Engineer: The target is the chromosome partitioning protein ParA from Gammaproteobacteria: MPEQQLRAQLEALQQTLDDPEFDLSAEERRSLEELANNLEARLLVSEANEESVADPSLADGINLLVEDFAERYPTLSATLRNVVQTLSNMGI

The starting design is an 85-residue minibinder: DEMFDIFVRMAEILRKSKDARSRQFYREFDGIEKEYRAAPTLEALDKMVLAAGDAGQYVGHLHPEVRRLSMEFIRLAKEFLAAHS

A model of the two together, with the target as the first chain:
């Protein structure tokens, strides 16, 4: 159930944003907050309609963040990679 | 309603921008505003939710108030849908 997976991944991302062990720059925090907000938007519409709301631009933006965090925060990078996979699965 | 008022406020900021992407979002917002005024359907609300999220993500770095309003809009949408599900 990809919607449930995406909601769990969104919750993990939100926990990262609240975790003081992640020393995020202002720009990094802003980017992740904006992404979390848009993932919530997509989930709300998908859950209400049971229709796919896939957007390739969203996946492209997330893949850039995966690269940015790969060395410093590999767990965050893995979560973002899983988000991309889940969004792809919802597009069908 | 409060959600629609926030959406209109975002559109006003986007309309004033010199940035081409921001003005493209304004045109999308304007179309959705007209649709919602004509008929405040769930379908029109869905379009508002998607547009608000996209604007925050893709041009929020240019417009701090658009970013803030996008987050406020999505928070309200979540509360609205939870209350009506």

Where do they meet?

Analyst: Binder helices 3 and 4 lie along a target helix that runs from acidic Glu33 and Glu34, through polar Asn37 and Asn38, to a hydrophobic patch of Ala41, Leu44 and Val45. All structures and binding changes here are computed, not measured.

Engineer: Binder Gly53, on helix 3, grazes target Asn37, Asn38 and Ala41. Is G53Y likely to gain or lose affinity?

Analyst: Likely to lose a great deal. The variant cannot be placed reliably on the target, perhaps because there is no room for a ring between the helices.

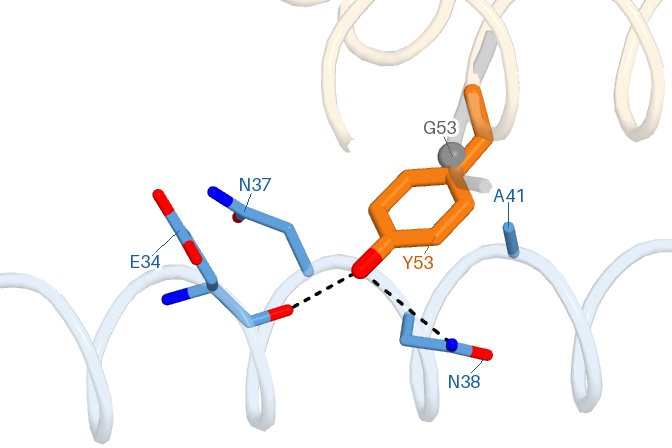
G53Y, with the old side chain gray, the new one orange, and target Glu34, Asn37, Asn38 and Ala41 blue. Each close-up shows one of several predicted models, with close polar atoms joined by dashes; the description keeps to bonds found in a majority of the models.

Engineer: On helix 4, Ile74 rests against target Asn37, Glu40 and Ala41. Would I74N help or hurt?

Analyst: Hurt badly, by prediction. Asn74 hydrogen-bonds to Asn37 but leaves Glu40, and binder Ser70 loses its own bond to Asn37. A polar amide seems a poor replacement for hydrophobic packing.

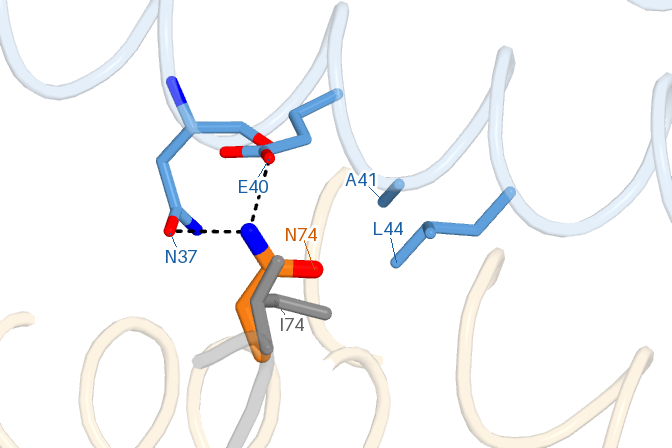
I74N with target Asn37, Glu40, Ala41 and Leu44.

Engineer: Gln57, on helix 3, touches and hydrogen-bonds to target Asn38. Does Q57Y enhance binding?

Analyst: Yes, predicted binding is enhanced, making this the best design so far. Tyr57 gives up the hydrogen bond but spreads over target Glu34, Leu35, Asn38 and Leu58, and that broader, partly hydrophobic contact probably outweighs the loss. Binder Tyr58 also gains a hydrogen bond to target Asp55.

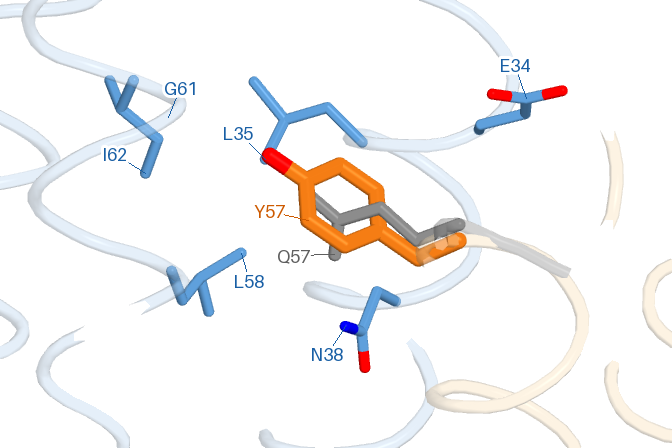
Q57Y with target Glu34, Leu35, Asn38 and Leu58.

Engineer: Further along helix 3, Gly60 just reaches target Glu34. Should G60L gain or lose affinity?

Analyst: It is expected to lose heavily. Leu60 settles against Glu34, and a greasy side chain may shield that carboxylate from water, though the contacts show no clear cause.

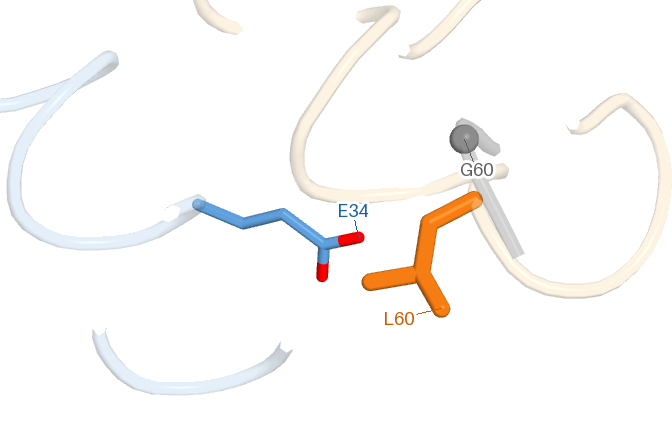
G60L with target Glu34.

Engineer: Back at binder Gly53, skimming target Asn37, Asn38 and Ala41, would G53K help or hurt?

Analyst: Hurt severely in the prediction, with no dependable bound arrangement. Flexible lysine fares like rigid tyrosine, suggesting that size is the problem.

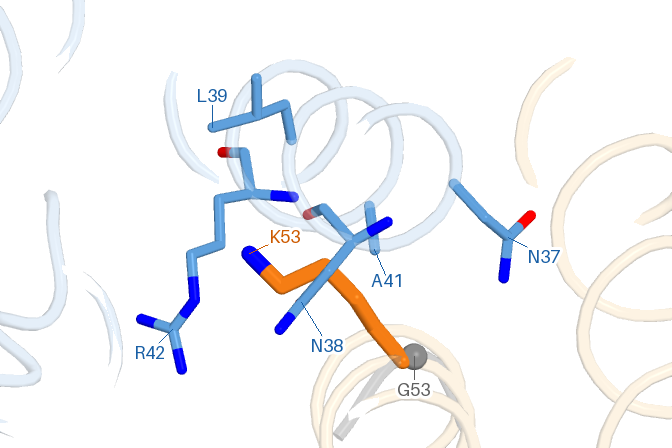
G53K laid onto the earlier design's pose, with target Asn37, Asn38, Ala41 and Arg42.

Engineer: Asp46, early in helix 3, contacts target Val45 and hydrogen-bonds to target Asn49. Is binding enhanced by D46V?

Analyst: No, modelled binding is essentially unaltered, so the substitution is not kept. Val46 meets target Val45 and Glu50. Its nonpolar contact may only offset the lost hydrogen bond.

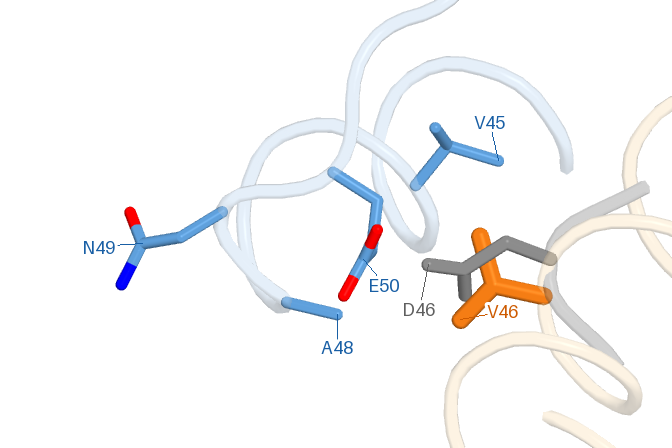
D46V with target Val45, Ala48, Asn49 and Glu50.

Engineer: Take the same aspartate, against target Val45 and Asn49. Is D46L likely to gain or lose affinity?

Analyst: Likely to gain, and it joins Tyr57 in the best design so far. Leu46 covers target Val45 and Ala48, while binder Val49 picks up target Leu44. Leucine apparently reaches further along the hydrophobic patch than valine can.

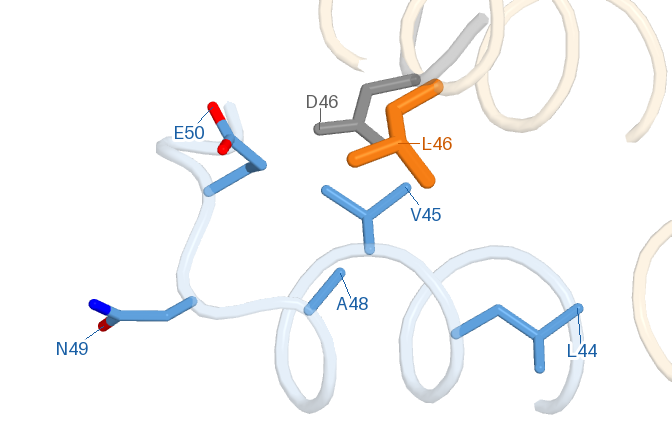
D46L with target Leu44, Val45 and Ala48.

Engineer: His61, on helix 3, only brushes target Glu34. Would H61A help or hurt?

Analyst: Neither, really, as predicted, and histidine stays. Ala61 is just as marginal to Glu34, so this side chain probably contributes little.

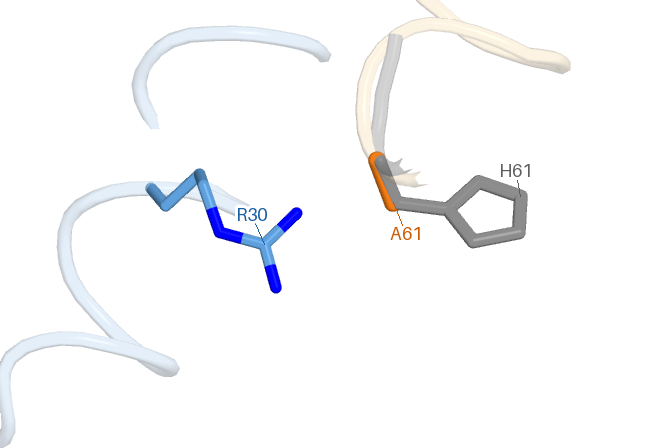
H61A with target Arg30.

Engineer: The backbone of binder Gly53 now hydrogen-bonds to target Asn38. Does G53I enhance binding?

Analyst: No, computed binding is greatly diminished, and the binder's placement becomes uncertain. Aromatic, charged and aliphatic replacements all fare poorly, which suggests the helices need glycine's close approach.

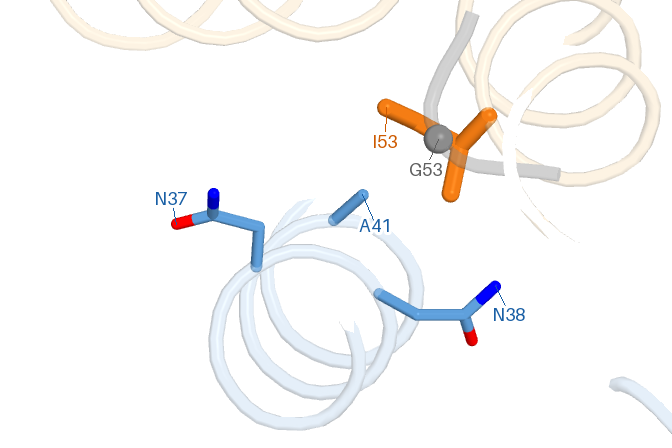
G53I with target Asn37, Asn38 and Ala41.

Engineer: Arg67, on helix 4, lies against target Arg30 and Glu34, with salt bridges to Glu33 and Glu34. Would R67M gain or lose affinity?

Analyst: Likely neither; predicted affinity holds, and arginine stays. Met67 contacts target Glu34 and Asn37, while binder Met71 loses touch with both glutamates. The salt bridges may be worth little net, as is common where water competes for the charges.

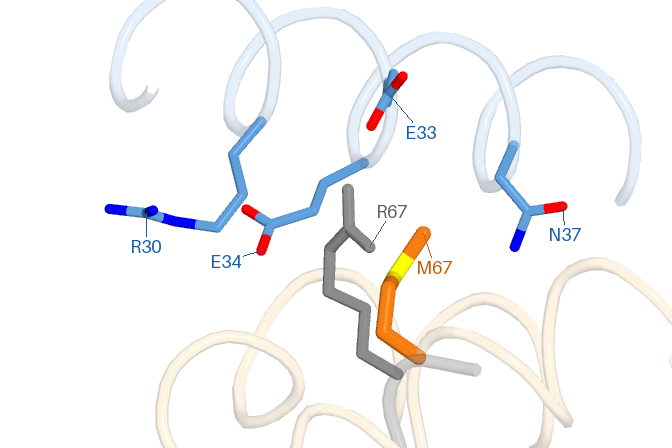
R67M with target Arg30, Glu33, Glu34 and Asn37.

Engineer: Binder Leu46 sits on target Val45 and Ala48. Would L46K help or hurt?

Analyst: It is predicted to hurt greatly. Lys46 still touches both and adds target Asn49, but binder Val49 loses target Leu44. Reach alone seems insufficient, since a charge beside this nonpolar patch is probably costly.

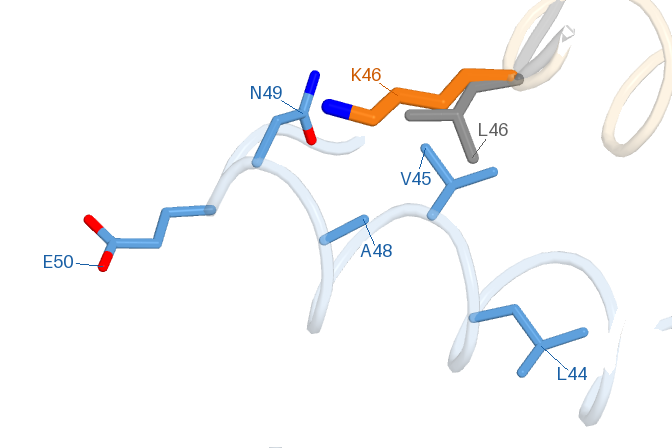
L46K with target Leu44, Val45, Ala48 and Asn49.

Engineer: Val49, on helix 3, nestles among target Ala41, Leu44 and Val45. Is binding enhanced by V49I?

Analyst: No, it is diminished in the prediction. Ile49 retains Ala41 and Val45 but loses Leu44. Even one extra carbon may disturb a snug fit.

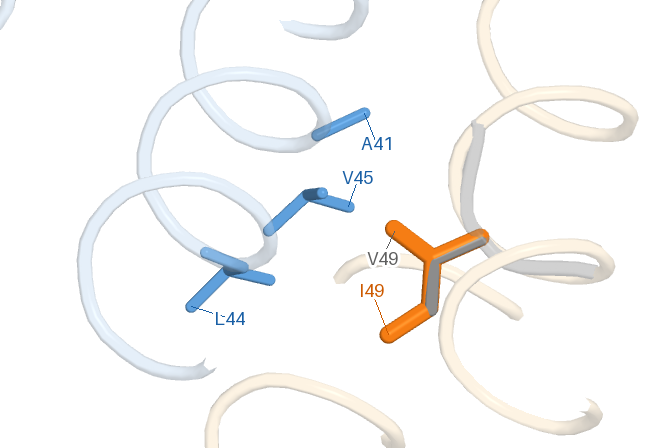
V49I with target Ala41, Leu44 and Val45.

Engineer: Asp54, on helix 3, hydrogen-bonds to target Asn38 and forms a salt bridge with Arg42, but lies near the target's like-charged Asp55. Is D54L likely to gain or lose affinity?

Analyst: A large loss is expected. Leu54 hardly engages any of the three, and binder Gly53 loses its backbone bond to Asn38. Leucine seems to remove polar interactions while adding bulk that fits poorly.

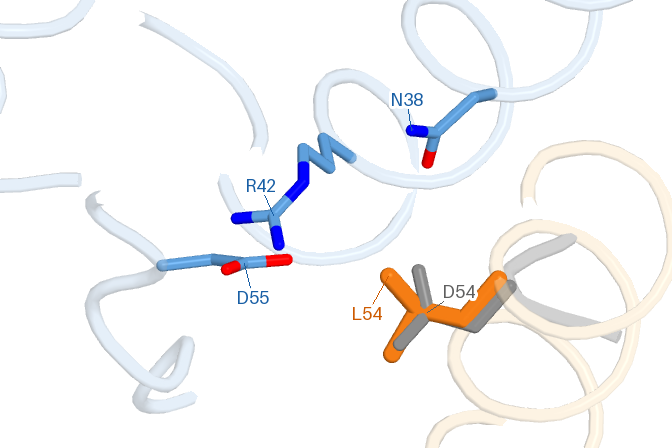
D54L with target Asn38, Arg42 and Asp55.

Engineer: Binder Tyr57 spans target Glu34, Leu35, Asn38 and Leu58. Would reverting it with Y57Q help or hurt?

Analyst: Hurt, according to the prediction. Gln57 hydrogen-bonds to Asn38 and touches Leu35, but drops Glu34 and Leu58. The ring's coverage appears more valuable than that bond.

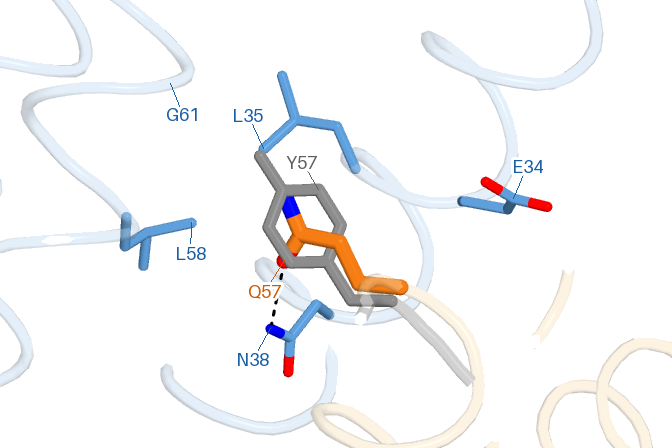
Y57Q with target Glu34, Leu35, Asn38 and Leu58.

Engineer: Asp19, in a binder loop, makes no consistent target contact. Does D19N enhance binding?

Analyst: No, predicted binding is essentially unchanged, and aspartate stays. Asn19 also remains off the interface, where the charge presumably matters little.

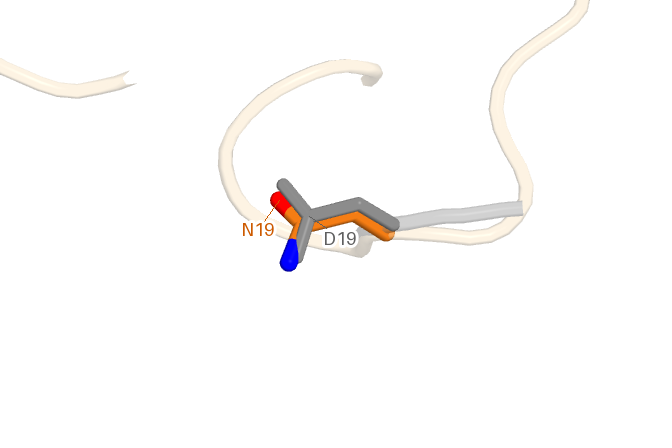
D19N, with no target residue near enough to draw.

Engineer: Return to binder Asp54, paired with target Asn38 and Arg42 and close to Asp55. Should D54A gain or lose affinity?

Analyst: It is expected to gain, and becomes the best design so far. The salt bridge goes, and the backbone of Ala54 takes over from Gly53 in bonding to Asn38. Binder Leu50 also regains target Val45. Leucine removed the charge too, so the benefit plausibly comes from relieving repulsion with Asp55 while staying small.

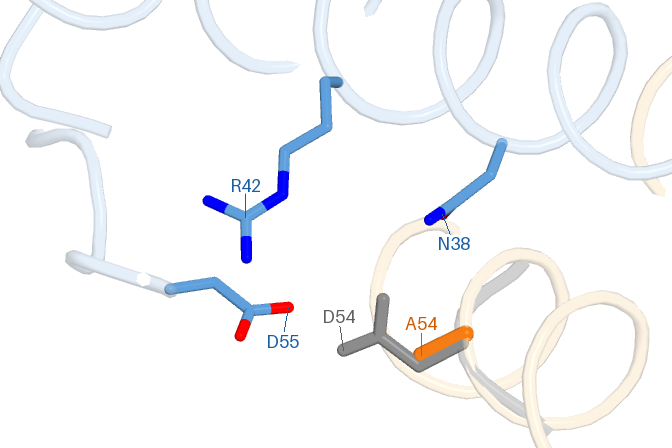
D54A with target Asn38, Arg42 and Asp55.

Engineer: Ser70, on helix 4, hydrogen-bonds to target Asn37. Would S70D help or hurt?

Analyst: Hurt sharply, by prediction. No trustworthy complex emerges, so contacts cannot explain it. A larger, charged group may not fit where the hydroxyl sits, especially facing an acidic helix.

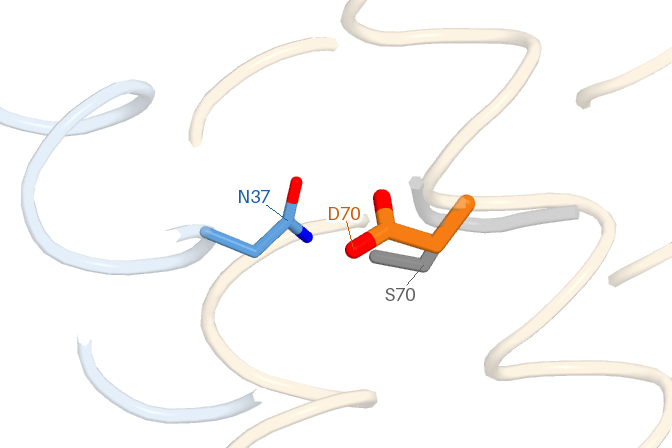
S70D laid onto the earlier design's pose, with target Asn37.

Engineer: With Ala54 in place, binder Tyr57 still covers target Glu34, Leu35, Asn38 and Leu58. Is binding enhanced by Y57Q here?

Analyst: No, modelled binding is again diminished. Gln57 bonds to Asn38 and this time keeps both Glu34 and Leu35, but still misses Leu58. That points to contact with target Leu58 as part of tyrosine's advantage.

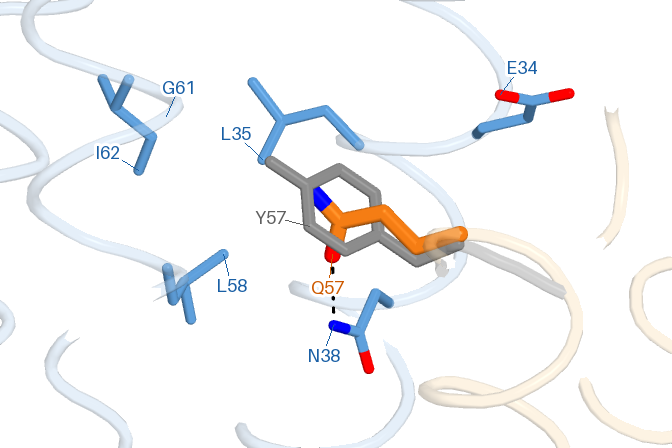
Y57Q with target Glu34, Leu35, Asn38, Leu58 and Ile62.

Engineer: Which design is best overall?

Analyst: The one carrying D46L/D54A/Q57Y, predicted to bind far better than the start and with a confidently modelled interface: DEMFDIFVRMAEILRKSKDARSRQFYREFDGIEKEYRAAPTLEALLKMVLAAGAAGYYVGHLHPEVRRLSMEFIRLAKEFLAAHS

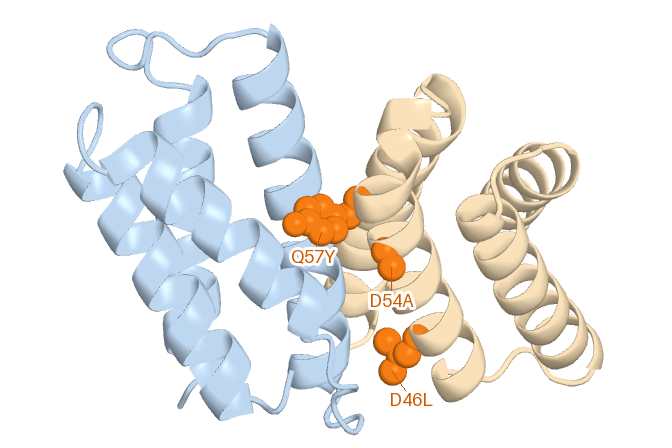
The final complex, with the target pale blue, the binder pale orange and side chains that differ from the start as orange spheres.

Engineer: What does this target want from a binder?

Analyst: On binder helix 3, the predictions favor a small-sided middle with larger packing residues on either side. Gly53 and Ala54 sit close to target Asn38. To one side, Leu46 and Val49 fit the hydrophobic patch around target Val45, and to the other, the ring of Tyr57 reaches target Leu35 and Leu58. On helix 4, they favor small, polar Ser70 at target Asn37 and hydrophobic Ile74 over target Ala41. Binder positions 19, 61 and 67 tolerate the substitutions tried.

They disfavor bulk at binder positions 53, 54 and 60, isoleucine at 49, charge at 46, aspartate at 70 and asparagine at 74. Well-fitted packing often counts for more here than a side-chain hydrogen bond or salt bridge, but added hydrophobic size is favored only where there seems to be room for it.